# Tuning a minibinder against ribosomal protein uS8c

The target is the small ribosomal subunit protein uS8c from seed plants (Spermatophyta).

Target sequence: MGRRILNDALRTIVNAERRGKATANLQPISTVMTSFLKIMKYRGYIKDFQVFDPHRVGRVNVELQGRVTDCRALTYRQDIKAKDIEEYRLRILPTRQWGYVVITTPNGVLDHEEAIRQNVGGQVLGYFH

Starting binder sequence: PSAFELAMAELERLAKTATLAEFEAKVAEYRKRFANEPGGKKKIWEYELALIDYEDDFDEKHQ

The two are predicted to dock like this:
């Protein structure tokens, strides 16, 4: 499932961060991978990323800055209603003060703060902190 | 039938008959084309979820 592809990519990021590398290379591309990375960049956890050859095998280069402690994708379907997002966040993240849950919704792939603000649920893709 | 209804019927057919690349391209096209259609975001999102499941299956078959 494309969740496994995403999870493998996020593990590559964590491994690269733990080794102090400046970049991580991700292959293959999943449909939701760039959406997840955009949120990580917006929230300041990665510096940037570039997509290469998206119509072929496709790969992504991620520029790291040592801020990702962990990032993971669920490899199973976890539905979540807008009203339950905050409780879920408190359970899955190690602290209530930082970290983000990433959710695919009819309004796009959003982090939990944006999903709560838009009052929209969906399926949990993963989290980072 | 509306253009949106015809498009959703086409996606249903393509989910069973198209290659992953063809299905992915059509889903992306229709997300853009029907962004403002009432109920369209949710309906297209359901196909996007199905696409995620198909991506893993196709990759495993090419091992």
């Amino acid at each position: 499932m494309g969740r496994r592809i995403l999870n493998d990519a996020l593990r590559t990021i964590v491994n690269a961060e733990r080794r102090g590398k400046a970049t991580a290379n991700l292959q293959p591309i999943s449909t939701v991978m760039t959406s997840f990375l955009k949120i990580m960049k917006y929230r300041g956890y990665i510096k940037d990323f570039q997509v290469f050859d998206p119509h072929r095998v496709g790969r992504v280069n991620v520029e790291l800055q040592g801020r990702v402690t962990d990032c993971r994708a669920l490899t199973y379907r976890q539905d979540i209603k807008a009203k339950d997002i905050e409780e879920y966040r408190l359970r899955i993240l190690p602290t209530r003060q930082w970290g983000y849950v990433v959710i695919t919704t009819p309004n796009g792939v959003l982090d939990h703060e944006e999903a709560i603000r838009q009052n929209v649920g969906g399926q949990v893709l993963g989290y980072f902190h | 039938p509306s253009a949106f209804e015809l498009a959703m019927a086409e996606l249903e057919r393509l989910a069973k008959t198209a290659t992953l690349a063809e299905f992915e391209a059509k889903v992306a096209e229709y997300r853009k084309r029907f962004a403002n259609e009432p109920g369209g975001k949710k309906k297209i999102w359901e196909y996007e979820l199905a696409l995620i499941d198909y991506e893993d299956d196709f990759d495993e078959k090419h091992q």

Every structure and binding change here comes from a computational model judging predicted interfaces, and none is measured.

## Candidate 1

Do A18→G, K42→A and I52→V make the starting design a weaker binder?

Result: Yes, predicted binding is weaker.

The binder's A18 sits in a loop with no lasting target contact. On helix 3, K42 rests against target P106, and I52 against target G2, R3 and V32. All three side chains shrink, and the model cannot place the candidate reliably, so its new contacts are unknown. The starting design remains the current lead.

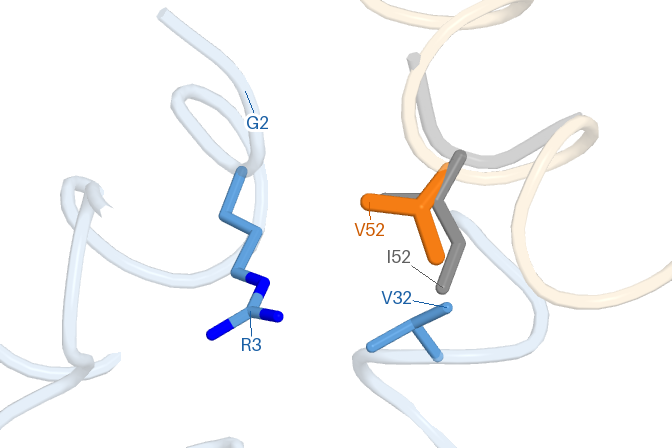
I52→V near target G2, R3 and V32, with the old side chain gray, the new one orange and target residues blue. Dashes in these pictures mark polar contacts in a single prediction; the text counts only contacts that most of the models share.

## Candidate 2

Is the variant with E24→R, L49→F, I52→Y and E60→Q worth pursuing for binding?

Result: No, it is predicted to bind worse.

In the lead, E24 on helix 2 hydrogen-bonds to target T31. On helix 3, L49 touches target Q123 and E60 forms a salt bridge with target R4. Glutamine cannot keep that charge pairing, and the rings at 49 and 52 may crowd the interface. With no dependable pose, neither idea is confirmed.

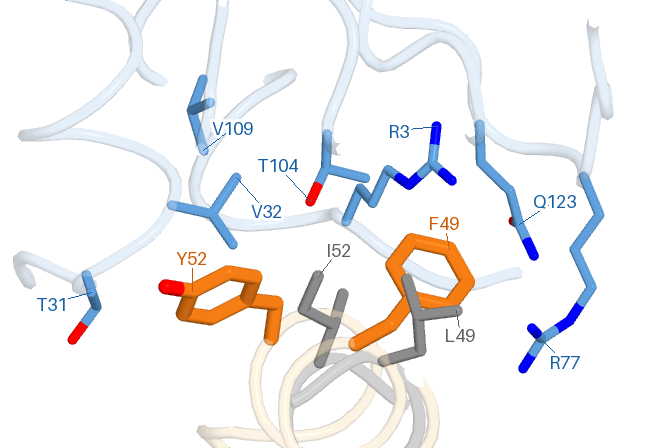
I52→Y and L49→F, with target R3, V32 and Q123 among the residues drawn.

## Candidate 3

Is the effect of K41→M, L49→E, E55→Y and D56→W on affinity positive, negative, or null?

Result: Strongly negative, the model predicts.

All four lie on helix 3, where K41 leans on target P106. E55 hydrogen-bonds to target T31, while D56 bonds to the backbone of target M1, G2 and R4 and pairs with R4's charge. The candidate has no settled placement. Trading these acids for bulky rings plausibly dismantles a polar anchor, though the other swaps may contribute.

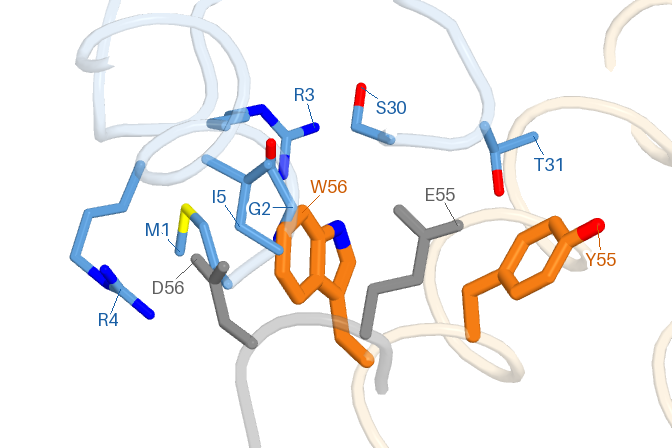
D56→W and E55→Y laid onto the earlier design's pose, near target M1 to I5, S30 and T31.

## Candidate 4

Do R31→F, W45→R, L49→H and D57→S weaken the binder?

Result: Yes, predicted binding is far weaker.

The binder's R31, on helix 2, hydrogen-bonds to the backbone of target P106, which a phenylalanine side chain cannot do. W45, on helix 3, bonds to target T104 and covers T104, T105, P106 and G122; flexible arginine seems a poor substitute for that broad ring. D57 has no regular contact. The docking becomes uncertain, and no swap can be singled out.

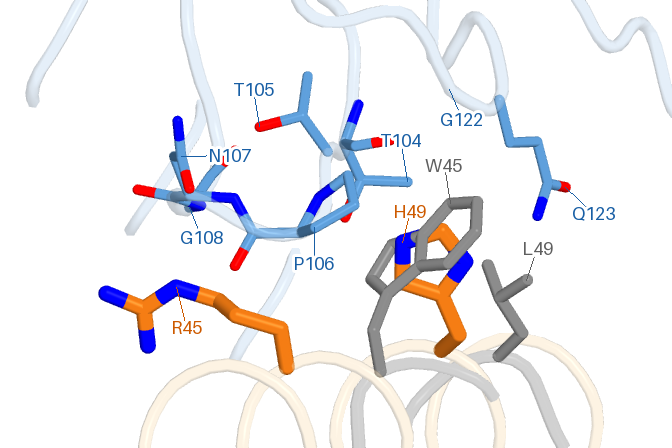
W45→R and L49→H beside target T104 to G108, G122 and Q123.

## Candidate 5

Is I52→V on its own worth pursuing for binding?

Result: No, the model expects it to bind worse.

Valine is one carbon smaller than isoleucine, and the model no longer finds a trustworthy pose. In this starting context, the extra carbon may help the binder reach target G2, R3 and V32. This swap could also account for candidate 1's decline.

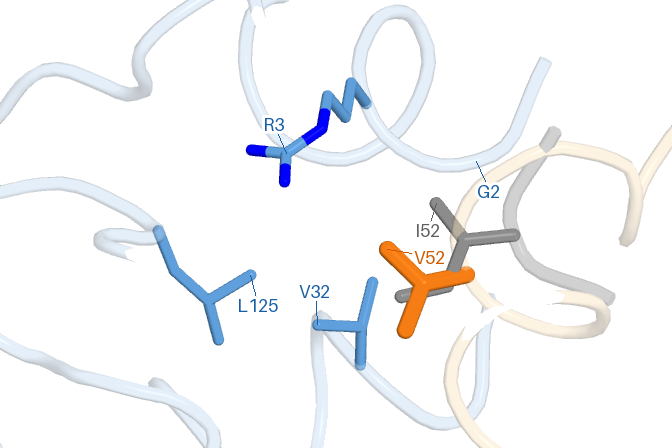
I52→V with target G2, R3, V32 and L125.

## Candidate 6

Is the effect of E48→T on affinity positive, negative, or null?

Result: Negative, by prediction.

The binder's E48, on helix 3, has no persistent target contact, yet the swap leaves the pose in doubt. The contacts do not explain this loss.

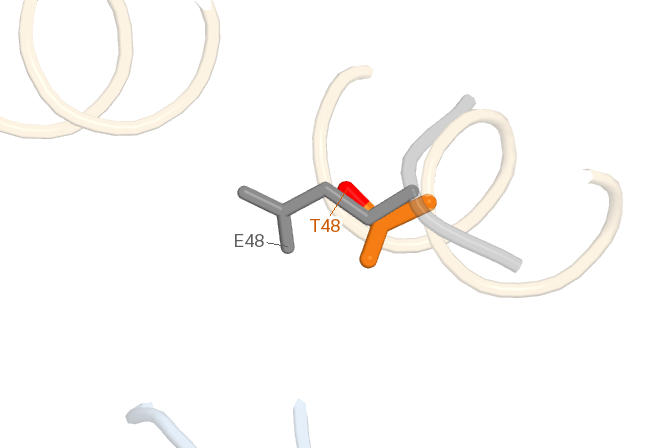
E48→T, with no target residue close enough to be drawn.

## Candidate 7

Do K42→R, D53→E and D56→N make this a weaker binder?

Result: Yes, weaker in the prediction.

These helix 3 swaps look conservative. However, the binder's D53 forms salt bridges with target R3 and R77, and glutamate moves its charge farther out. Asparagine at 56 loses the charge that pairs with target R4. Either could matter, as could the larger tip at 42, but no clear pose emerges to decide.

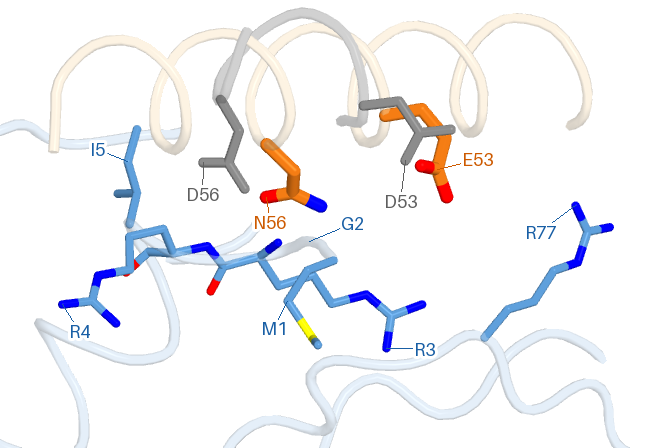
D56→N and D53→E near target M1 to I5 and R77.

## Candidate 8

Is the variant with L49→K, I52→S and D53→Y worth pursuing for binding?

Result: No, its computed binding is worse.

Helix 3 gives up hydrophobic side chains facing target Q123 and V32, along with the acid facing target R3 and R77. Lysine also brings positive charge toward an arginine-rich area. The model cannot dock this candidate convincingly, perhaps because packing and charge pairing suffer together.

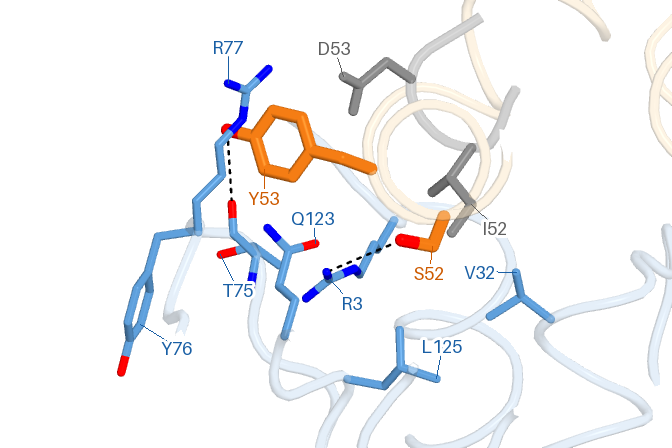
D53→Y and I52→S, with target R3, V32 and R77 among the residues drawn.

## Candidate 9

Is the effect of W45→Y, I52→E and D53→Y on affinity positive, negative, or null?

Result: The predicted effect is strongly negative.

Tyrosine keeps a ring at binder position 45, but a smaller one with different hydrogen-bond geometry toward target T104. Glutamate puts charge beside hydrophobic target V32, and position 53 again loses its acid. No reliable pose results. Both candidates that replace W45 fall steeply, suggesting it matters, although neither isolates it.

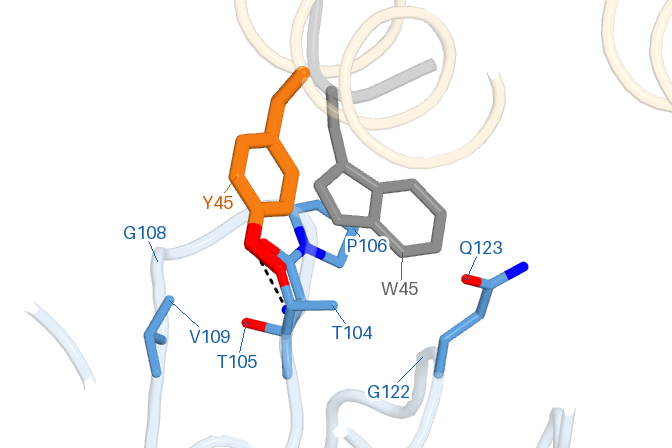
W45→Y with target T104, T105, P106, G108, V109, G122 and Q123.

## Candidate 10

Do A18→G, K42→A and Y47→H make this a weaker binder?

Result: No, a stronger one is predicted.

The binder's G18 now grazes target R56, and A42 only brushes target P106. Position 47, on helix 3, has no stable contact before or after. The gains lie elsewhere: binder L20 settles against target I29 and S30, and W45 extends to target Q123, while D53 loses its salt bridge with target R3.

Glycine may let the loop reposition neighboring L20, but the swaps are not tested separately. All three carry forward in the new lead.

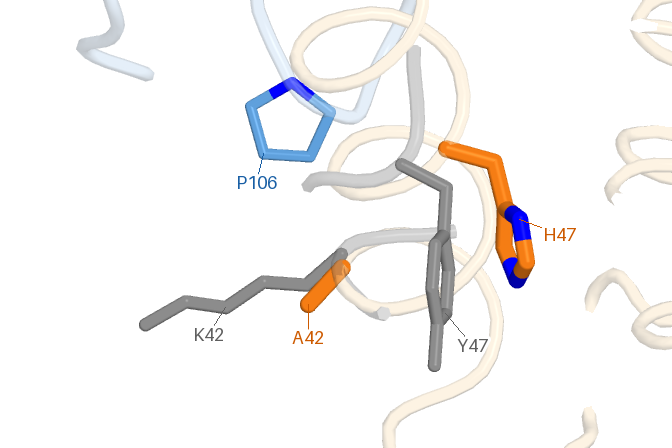
K42→A and Y47→H with target P106.

## Candidate 11

Is the A21→L variant worth pursuing for binding?

Result: Yes, it is predicted to bind better.

On helix 2, the binder's A21 makes no lasting contact. Leucine reaches target I29 and V51, and binder E24 now also lies against target T31. Covering this hydrophobic patch with a longer nonpolar side chain probably explains the gain. As the only swap, A21→L earns the credit and joins the lead.

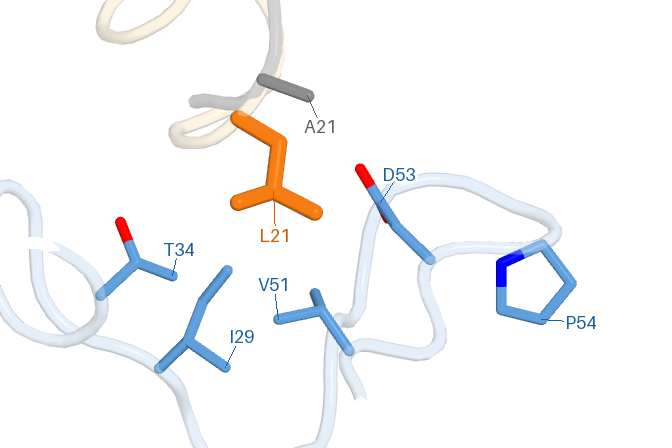
A21→L with target I29, T34, V51, D53 and P54.

## Candidate 12

Is the effect of L20→F on affinity positive, negative, or null?

Result: Sharply negative in the model.

The binder's L20, on helix 2, nestles against target I29 and S30. With phenylalanine there, the model loses any firm placement. Both side chains are hydrophobic, so this spot probably demands leucine's particular size and branched shape.

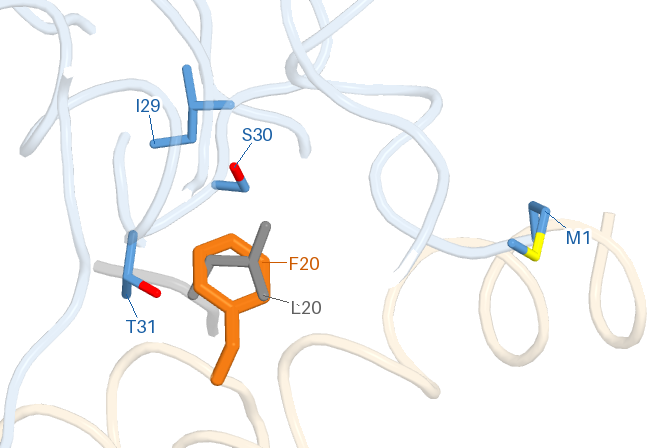
L20→F with target M1, I29, S30 and T31.

## Candidate 13

Do L21→K, K41→G, E55→Y and D56→S weaken the binder?

Result: Yes, its modelled binding is far weaker.

Lysine puts charge against target I29 and V51. Glycine removes the side chain that touches target P106 and hydrogen-bonds to N107 in this lead. Binder D56 lies against target G2 and R4 and bonds to R3's backbone, which serine may not reproduce; E55 currently has no steady partner. The pose is unresolved, and the losses could add up.

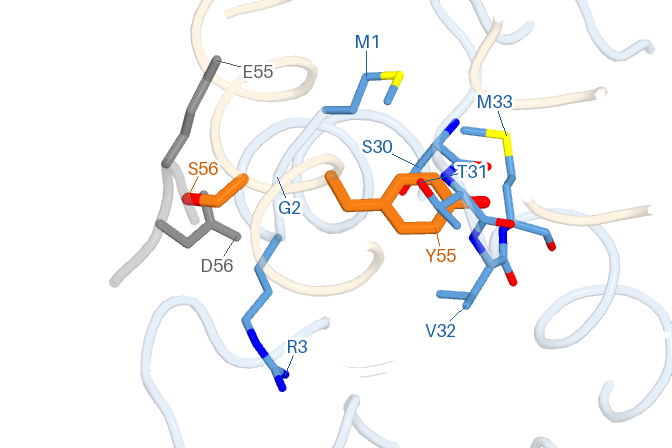
E55→Y and D56→S laid onto the earlier design's pose, near target M1 to R3 and S30 to M33.

## Candidate 14

Is the variant with E37→V, I52→V and K61→R worth pursuing for binding?

Result: No, it is expected to bind far worse.

Neither binder E37, in a loop, nor K61, on helix 3, holds a target contact. I52 now sits against target T31 and V32. The candidate cannot be placed with confidence, and the contacts leave so steep a drop unexplained.

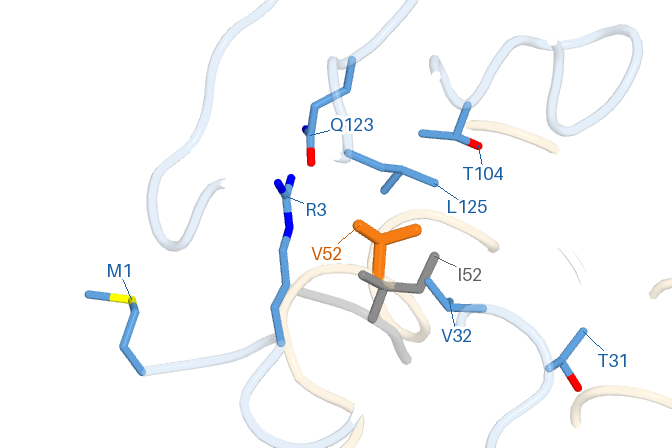
I52→V, with target R3, T31 and V32 among the residues drawn.

## Candidate 15

Is the effect of L20→M, L21→V, R31→W and E60→Q on affinity positive, negative, or null?

Result: Heavily negative, as computed.

Methionine lacks L20's branching, and valine may fall short of target I29 and V51. The binder's R31, here against target G108, becomes a bulky ring, while E60 no longer has a contact to lose. No credible pose appears. Reshaping both leucines is a plausible cause, though an unproven one.

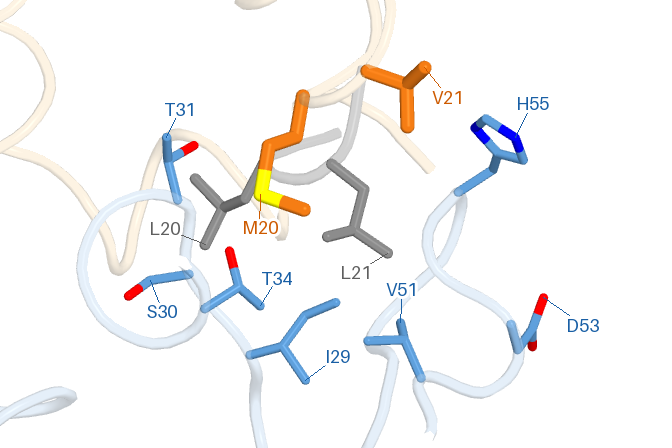
L20→M and L21→V, with target I29, S30 and V51 among the residues drawn.

## Candidate 16

Do F23→Y, E48→T, I52→V and K61→R make this a weaker binder?

Result: No, the model predicts a stronger one.

On helix 2, Y23 meets target T31, where phenylalanine had no lasting contact. T48 gives up the contact E48 makes with target V32 in the lead. V52 keeps V32 and trades target T31 for R3, while R61 stays unengaged.

Elsewhere, binder T17 gains a backbone hydrogen bond to target H55, L20 reaches target T31, and R31 touches target N107. Binder L21 leaves target I29, L49 leaves Q123, and E24 loses its bond to V32's backbone.

I52→V and E48→T each lost alone in the starting design, so their effects seem to depend on context. F23→Y may help, but it is not isolated. All four swaps enter the lead.

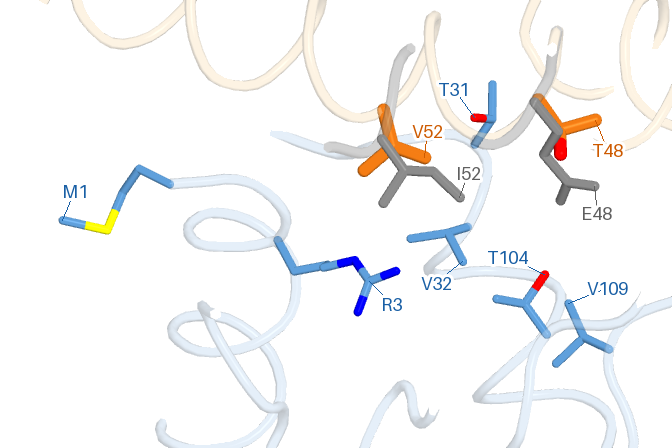
I52→V and E48→T, with target R3, T31 and V32 among the residues drawn.

## Candidate 17

Is the variant with L20→M, E24→A and E55→R worth pursuing for binding?

Result: No, predicted binding is much worse.

Binder L20 now fits against target I29, S30, T31 and D53. E55 again hydrogen-bonds to target T31, including its backbone, whereas E24 only skims that area. Arginine's side chain cannot accept hydrogen bonds as glutamate's does, and methionine changes L20's shape. Either may explain why no dependable pose remains.

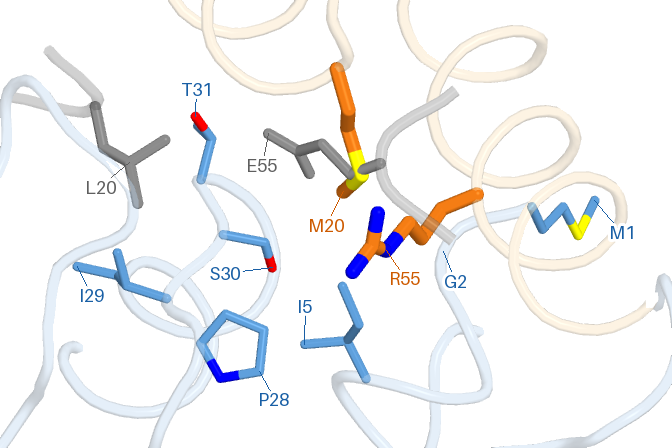
E55→R and L20→M near target M1, G2, I5 and P28 to T31.

## What this target wants from a binder

Candidate 16 is the best design overall, with a confidently modelled interface and far better predicted binding than the start. It carries A18→G, A21→L, F23→Y, K42→A, Y47→H, E48→T, I52→V and K61→R.

Final binder sequence: PSAFELAMAELERLAKTGTLLEYEAKVAEYRKRFANEPGGKAKIWEHTLALVDYEDDFDERHQ

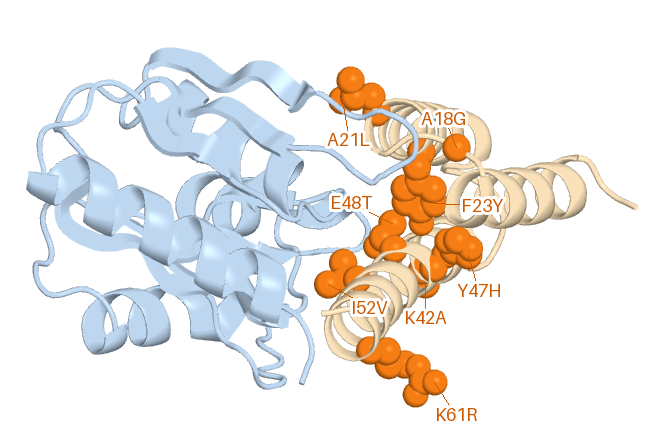
The whole final complex, with the target pale blue, the binder pale orange and side chains that differ from the start as orange spheres.

On helix 2, the predictions favor leucine at 20 against target I29 to T31 and leucine at 21 against target V51, each supported by a single swap. Y23 adds contact with target T31, and the backbones of binder K16, T17 and L20 hydrogen-bond to target R56, H55 and D53, respectively.

At the target's T104 to N107 stretch, they favor the broad ring of binder W45, flanked by R31 and K41 as long hydrogen-bond donors. Farther along helix 3, they favor a compact hydrophobic residue at 52 against target V32, followed by acids: E55 for target T31, D56 for the backbone of target R3 to I5, and D59 for the charge of target R4.

The predictions disfavor phenylalanine at 20. With less certainty, because the swaps come in groups, they also disfavor replacing W45, removing the acids at 55 and 56, or putting charge at 21 or 52.